The target is a bacterial 4a-hydroxytetrahydrobiopterin dehydratase.

Target sequence: MTIPEHWTETDHLLTREFTFANFVEAVEFVNNILPLAERAQHHPDIDIYGYKHVRVKLTTHDAGHTVTEKDTALAAEINHLLR

Starting nanobody, numbered sequentially along the chain: EVQLVESGGGLVQPGGSLRLSCAASGFRVRWAYYIHWVRRAPGKGEELVARILPIIDETYYADSVKGRFTISADISKNTAYLQMNSLRVEDTAVYYCARQRYTAGSGVGTGGVDHWGQGTLVTVSS

Structure prediction before any mutation:
């Protein structure tokens, strides 16, 4: 199980922070995560803060609140939205 | 500025094939957008022919075209395609490419389209 580029695993959470030019772009990014999360039936915690920042957190609750392949696979898909 | 530019229309005989292209700019086709092909023929309303949600590779086809038409997307070219086989006279129409933001539970239709191309004419005639 490989941690995707730019993600950090701490305290049983896989986390990445993103910064965009403005609120519109931050909201658009969150909207692009939606179909990925729905297909995977695996949903991150998402915070939009400071109007242009997005923090995404992933963990697998039914595995005892630990990072699993579900988390790293979805994180990799989310990274692809930026390419 | 979001743009959709269709190409590939023309005159073809019944039983023939055409491939339509929809070149997108101002957004990525791999983002959370449906890309539709919609057609209009004289005296008829709009018909959603096919749609694709490339980000999760999900497709829909109208019953009138199932088995004959195939929608696809090429991420590297930021382009969607409609391969039309076994064409019939009733497929004659202006074909439009259209974009719609993905929302969970959306029905099939054009009510949520936010951008349209200018259309490309397909004429099927002997």

Every structure and effect described here is a computed prediction, and none comes from measurement.

## Candidate 1: R30D and A32V

The model's output for R30D with A32V is greatly impaired binding, so neither is kept. In the starting binder's CDR1, R30 hydrogen-bonds to the backbone of target H80 and R83 and rests against R83. Binder A32 lies against target N32 and P35, its backbone hydrogen-bonded to N32. The variant has no reliable pose, and either the reversed charge or the added bulk could be responsible.

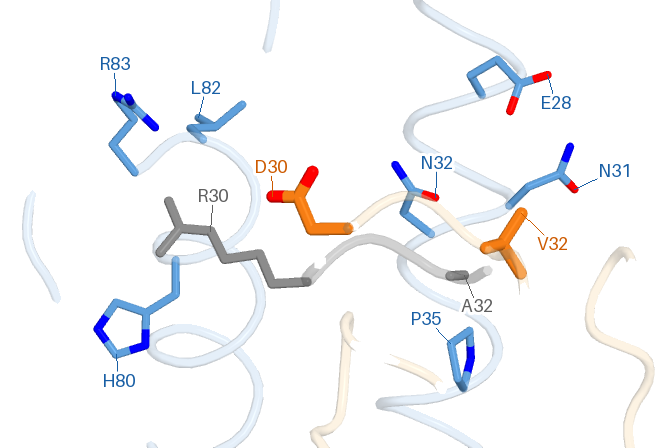
R30D and A32V near target N32, P35, H80 and R83, with old side chains gray, new ones orange and target residues blue. In every panel, a dashed line is a polar contact in that particular model; the text goes by what most predictions agree on, which may be fewer bonds.

## Candidate 2: I56E

Taken alone, the I56E variant is predicted to bind far less tightly than the starting design. Binder I56, in CDR2, sits against target P35, L36 and R39, whereas the glutamate variant cannot be placed with confidence. A nearby arginine might seem to invite an acid, but proline and leucine offer a charge no compensation for the water it must shed.

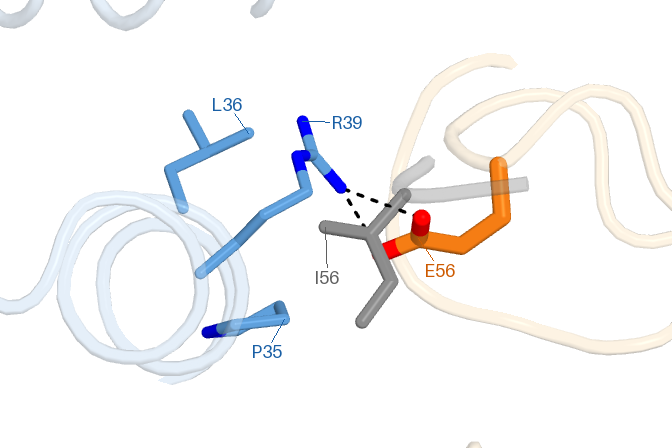
I56E beside target P35, L36 and R39.

## Candidate 3: A32Q

What is modeled here is A32Q, and it appears to impair binding. Alanine fits against target N32 and P35 while its backbone comes close enough for a hydrogen bond. With glutamine, no dependable pose emerges. A likely reading is that this close approach leaves little room for a longer side chain.

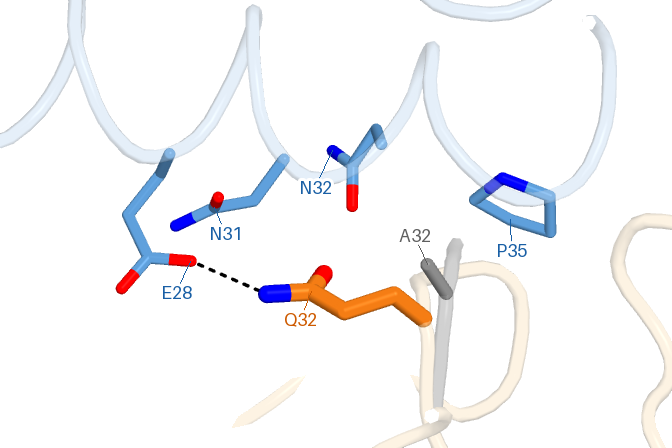
A32Q with target E28, N31, N32 and P35.

## Candidate 4: Y33N

It seems from the prediction that the Y33N variant binds less strongly than the starting design. Binder Y33 hydrogen-bonds to target E28, while asparagine, probably too short, finds no lasting partner. The effect also spreads along CDR1, as binder R30 loses both its hydrogen bond and its packing with target R83.

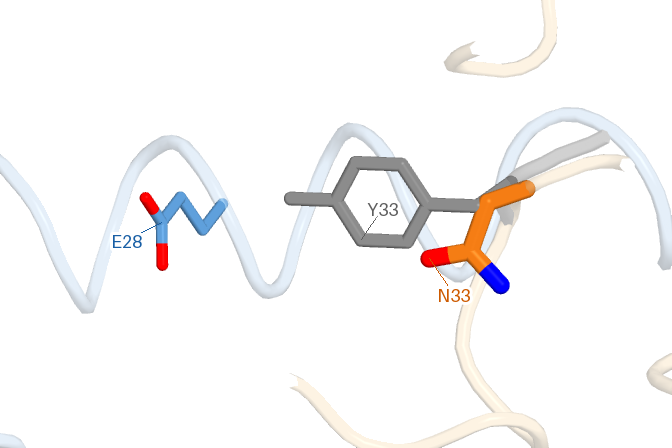
Y33N and target E28.

## Candidate 5: R30N and I55V

For R30N with I55V, the model reports improved binding, and this becomes the best design so far. Binder N30 keeps the hydrogen bond to the backbone of target H80 but gives up R83. In CDR2, V55 still touches target P35 and L36 but lacks the isoleucine's contact with L81. These losses do not explain the gain, and neither substitution can be credited separately.

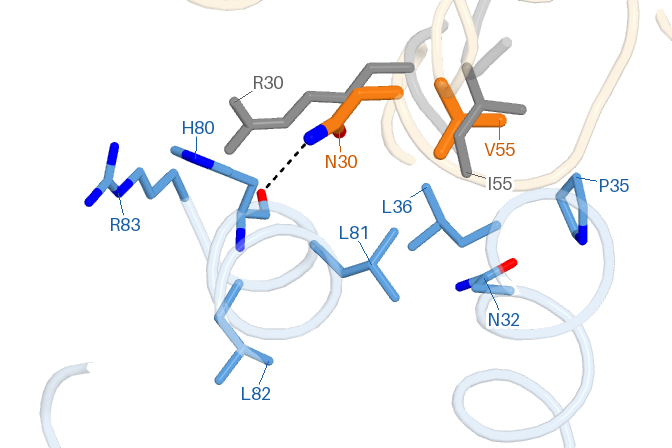
R30N and I55V with target P35, L36, H80, L81 and R83.

## Candidate 6: N30Q

On its own, N30Q is expected to give looser binding than the best design so far. Binder N30 hydrogen-bonds to the backbone of target H80, whereas glutamine only grazes H80, L81 and R83. Both side chains end in an amide, so the extra methylene probably carries that group out of position. Asparagine stays.

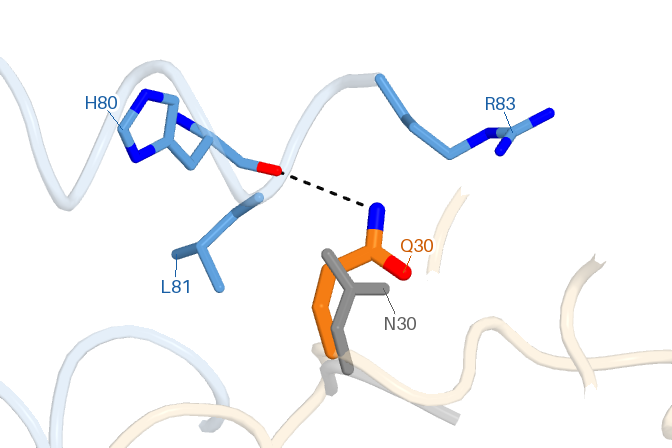
N30Q near target H80, L81 and R83.

## Candidate 7: A32T

Modeling A32T suggests that it severely impairs binding. The alanine's snug fit against target N32 and P35 gives way to a complex of uncertain geometry. Threonine is only modestly larger, but it branches right beside the backbone, where it plausibly crowds the target helix.

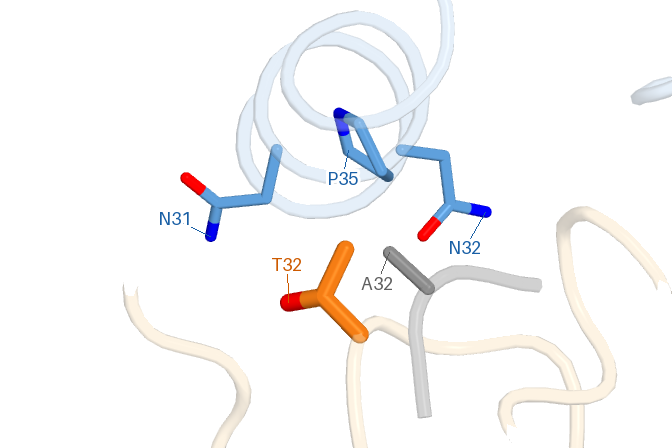
A32T beside target N31, N32 and P35.

## Candidate 8: A104P

The A104P variant seems, in the model, to bind about as strongly as the best design so far. Binder A104, in CDR3, has no persistent contact with the target, while proline reaches target L34. This added nonpolar contact brings no evident benefit, and the substitution is not carried forward.

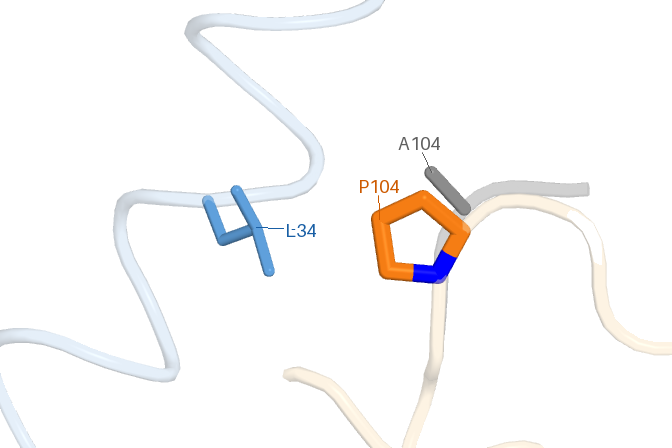
A104P and target L34.

## Candidate 9: A32Y

The computed result for A32Y is much weaker binding. Tyrosine preserves the alanine's backbone hydrogen bond to target N32 and its packing with N32 and P35, and also touches target N31. Elsewhere, however, target E28 loses its hydrogen bond with binder Y33 and its salt bridge with binder R101. Making room for the ring appears to cost these polar interactions.

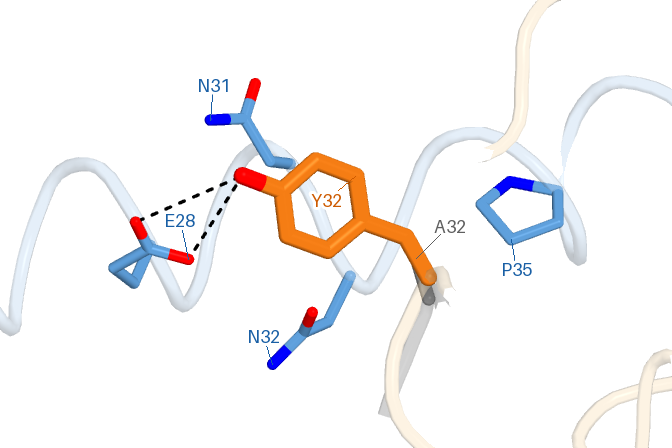
A32Y with target E28, N31, N32 and P35.

## Candidate 10: W31S

Taken alone, W31S is predicted to tighten binding, and it joins R30N and I55V in the best design so far. Binder W31 lies against target E28 and N32, whereas serine merely brushes N32.

The surrounding contacts rearrange. Binder R28 gains a hydrogen bond to the backbone of target L81, and binder V55 trades target L36 for L81. Meanwhile, binder A32 stops packing against target N32, and binder Y33 loses its hydrogen bond to target E28. Removing the bulky indole may let the nanobody settle more favorably against the target's C-terminal end.

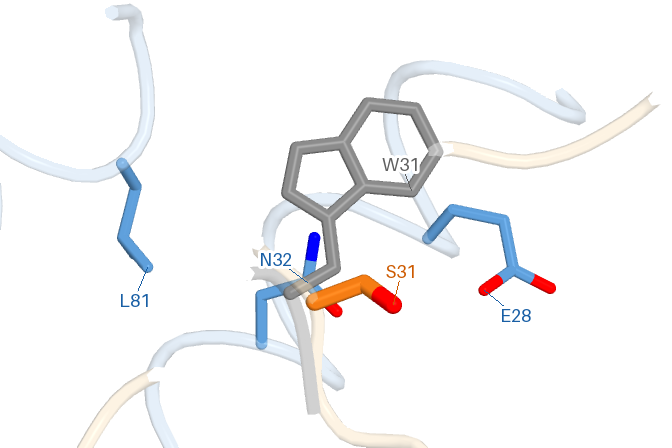
W31S near target E28, N32 and L81.

## Candidate 11: I56T and Y102L

Modeled in this case are I56T and Y102L, which together appear to weaken binding greatly. Binder T56 retains the isoleucine's contacts with target P35 and R39, including a backbone hydrogen bond to R39, but loses L36. In CDR3, Y102 covers target L34 and P35, while leucine reaches only P35. Each substitution gives up nonpolar packing, so either or both may be responsible.

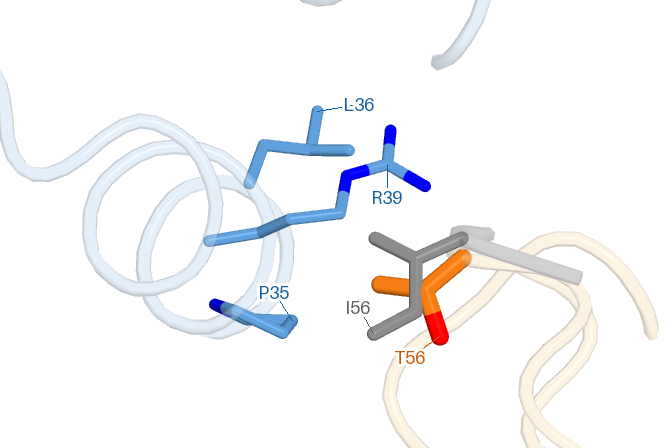
I56T beside target P35, L36 and R39.

## Candidate 12: Y33D and Y102A

It seems from the calculation that Y33D with Y102A binds far less strongly than the best design so far. Beforehand, binder Y33 only skims target E28, while binder Y102 lies across target L34 and P35. The variant yields no trustworthy pose. Repulsion between aspartate and target E28 is one plausible cause, and loss of the ring at binder position 102 is another.

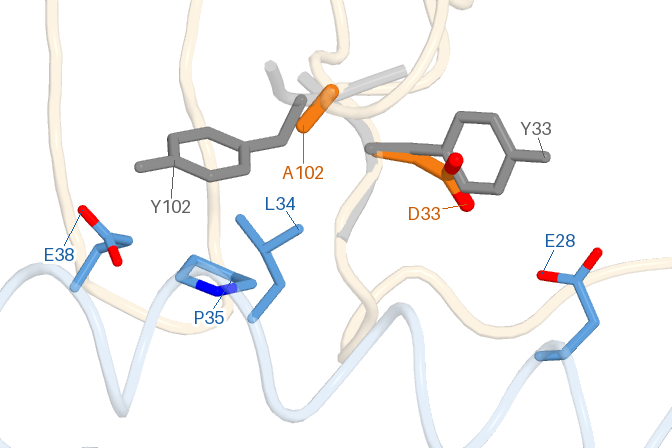
Y33D and Y102A with target E28, L34, P35 and E38.

## Candidate 13: R101N and Y102W

The model's output for R101N with Y102W is sharply reduced binding. Binder R101 forms a salt bridge with target E28, and asparagine makes no stable contact in its place. Binder W102 keeps the tyrosine's packing against target L34 and P35 and extends to E38. The lost salt bridge is the more obvious suspect, although the larger ring may carry a cost of its own.

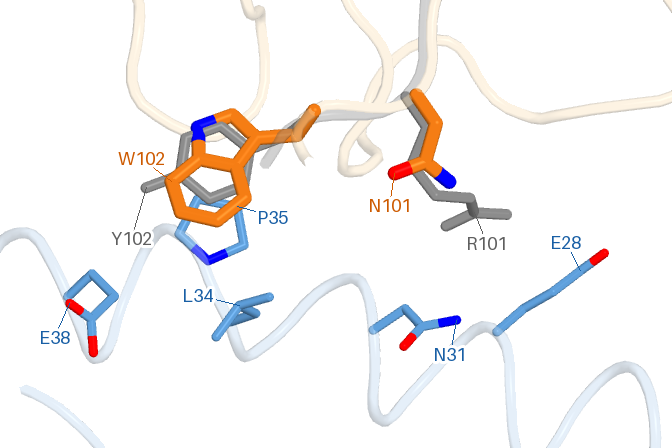
R101N and Y102W with target E28, L34, P35 and E38.

## Candidate 14: N30F and R101H

Taken together, N30F and R101H are expected to bind the target less tightly than the best design so far. Binder F30 rests against target H80, L81 and R83 but lacks the asparagine's hydrogen bond. Binder H101 touches target N31 instead of pairing with E28, and binder L53 gains contact with target P35. The added packing apparently fails to make up for the polar interactions it replaces.

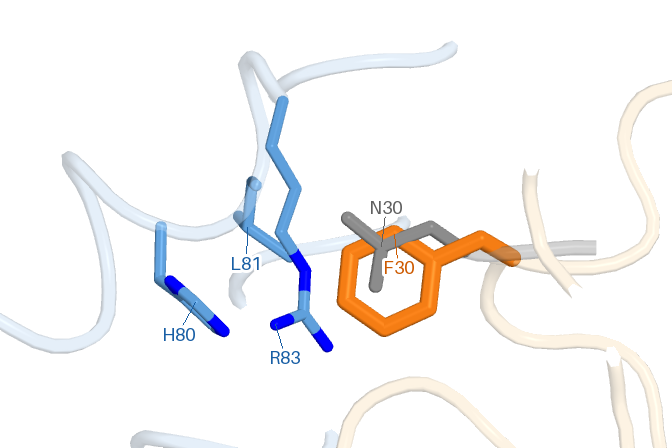
N30F near target H80, L81 and R83.

## Candidate 15: I56P

When I56P is modeled, it appears to impair binding severely. Binder I56 nestles against target P35, L36 and R39, and its backbone hydrogen-bonds to R39. The proline variant has no convincing placement on the target. Proline has less reach and restricts the backbone, so it may both remove packing and distort CDR2.

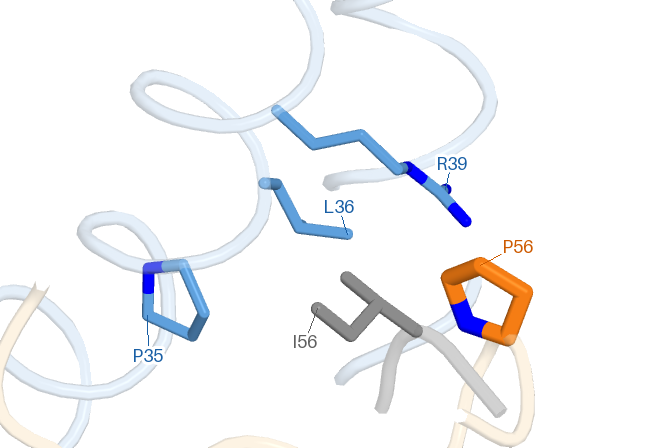
I56P, overlaid on the earlier design's pose, with target P35, L36 and R39.

## Candidate 16: R101S and Y102A

The variant with R101S and Y102A seems, by prediction, to bind much less strongly than the best design so far. Neither small side chain holds a contact, so the salt bridge to target E28 and the packing against target L34 and P35 disappear together. Binder T103 now touches target N31, apparently too little to compensate.

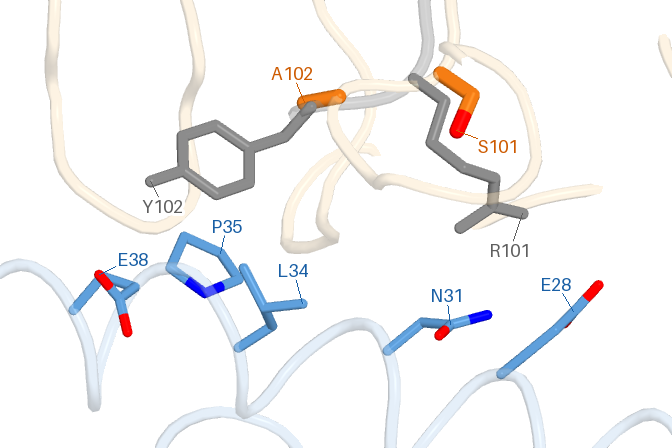
R101S and Y102A with target E28, N31, L34 and P35.

## Candidate 17: R28N and A104P

For R28N with A104P, the computed outcome is impaired binding. Binder R28 hydrogen-bonds to the backbone of target L81 and R83, while the shorter asparagine makes no lasting contact. Binder V55 also loses target L81, and binder P104 meets target L34 where alanine only grazed E38. Since A104P alone makes little difference in an earlier design, R28N is the likelier cause.

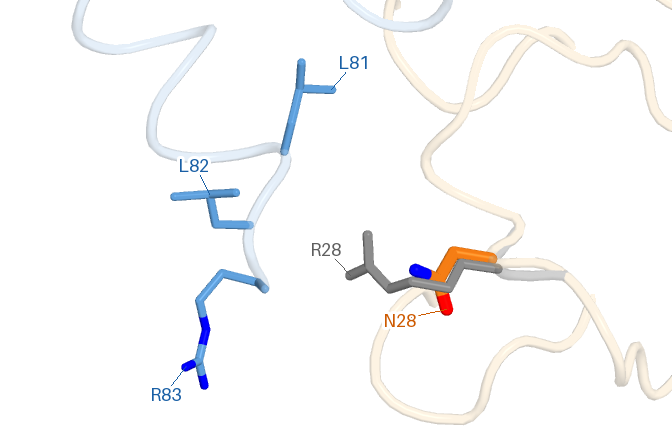
R28N near target L81, L82 and R83.

## Candidate 18: G111D

By itself, the G111D variant may well bind as tightly as the best design so far, according to the model. Neither glycine nor aspartate at this CDR3 position engages the target steadily, which probably explains why the new charge is tolerated. The substitution is not kept.

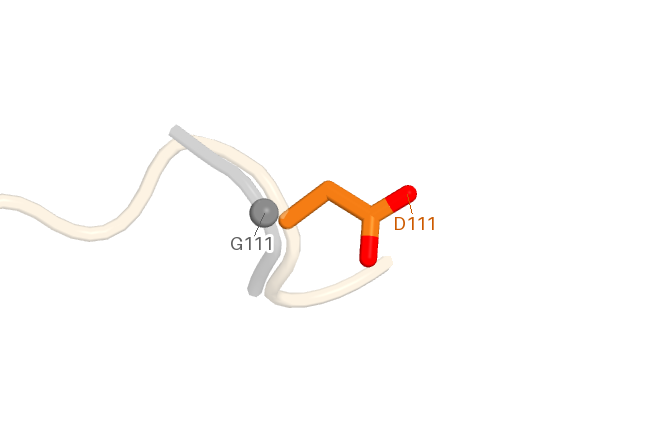
G111D, with no target residue close enough to be drawn.

## What the predictions favor

The best design overall is candidate 10, which carries R30N, W31S and I55V. It is predicted to bind far better than the starting nanobody, and its interface is modeled with moderate confidence.

Final sequence: EVQLVESGGGLVQPGGSLRLSCAASGFRVNSAYYIHWVRRAPGKGEELVARILPVIDETYYADSVKGRFTISADISKNTAYLQMNSLRVEDTAVYYCARQRYTAGSGVGTGGVDHWGQGTLVTVSS

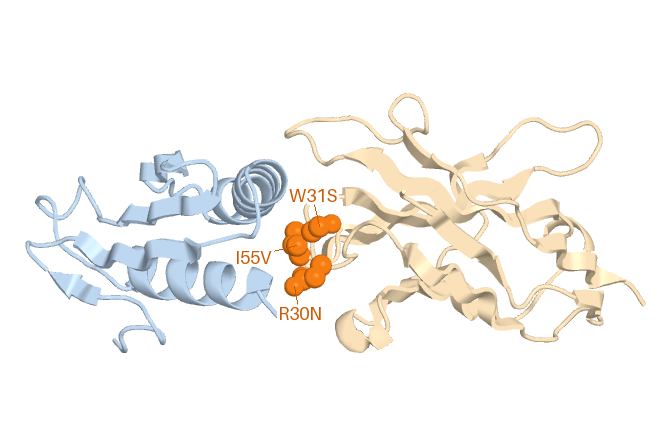
The final complex, with the target pale blue, the binder pale orange and the side chains changed by R30N, W31S and I55V as orange spheres.

The predictions favor a binder that surrounds target P35 and its helical neighbors with nonpolar side chains. Binder I56 covers target P35, L36 and R39, binder V55 spans target P35 and L81, and the ring of binder Y102 lies over target L34 and P35. Binder position 32 does best as alanine, which touches target P35 while its backbone hydrogen-bonds to target N32. Every larger residue tried there comes with weaker predicted binding.

Polar contacts flank this patch. On one side, the long, positive binder R101 pairs with target E28. On the other, binder R28 and N30 hydrogen-bond to the target's C-terminal backbone, where the models favor arginine's reach at 28 and a short amide at 30. The evidence for binder positions 28, 55, 101 and 102 is less direct, because they change only alongside other substitutions.

The predictions argue against glutamate or proline at binder position 56, against shortening binder Y33 to asparagine, and against trading the flanking polar contacts for extra packing. At binder position 31 they prefer serine to tryptophan, even though the smaller residue hardly touches the target.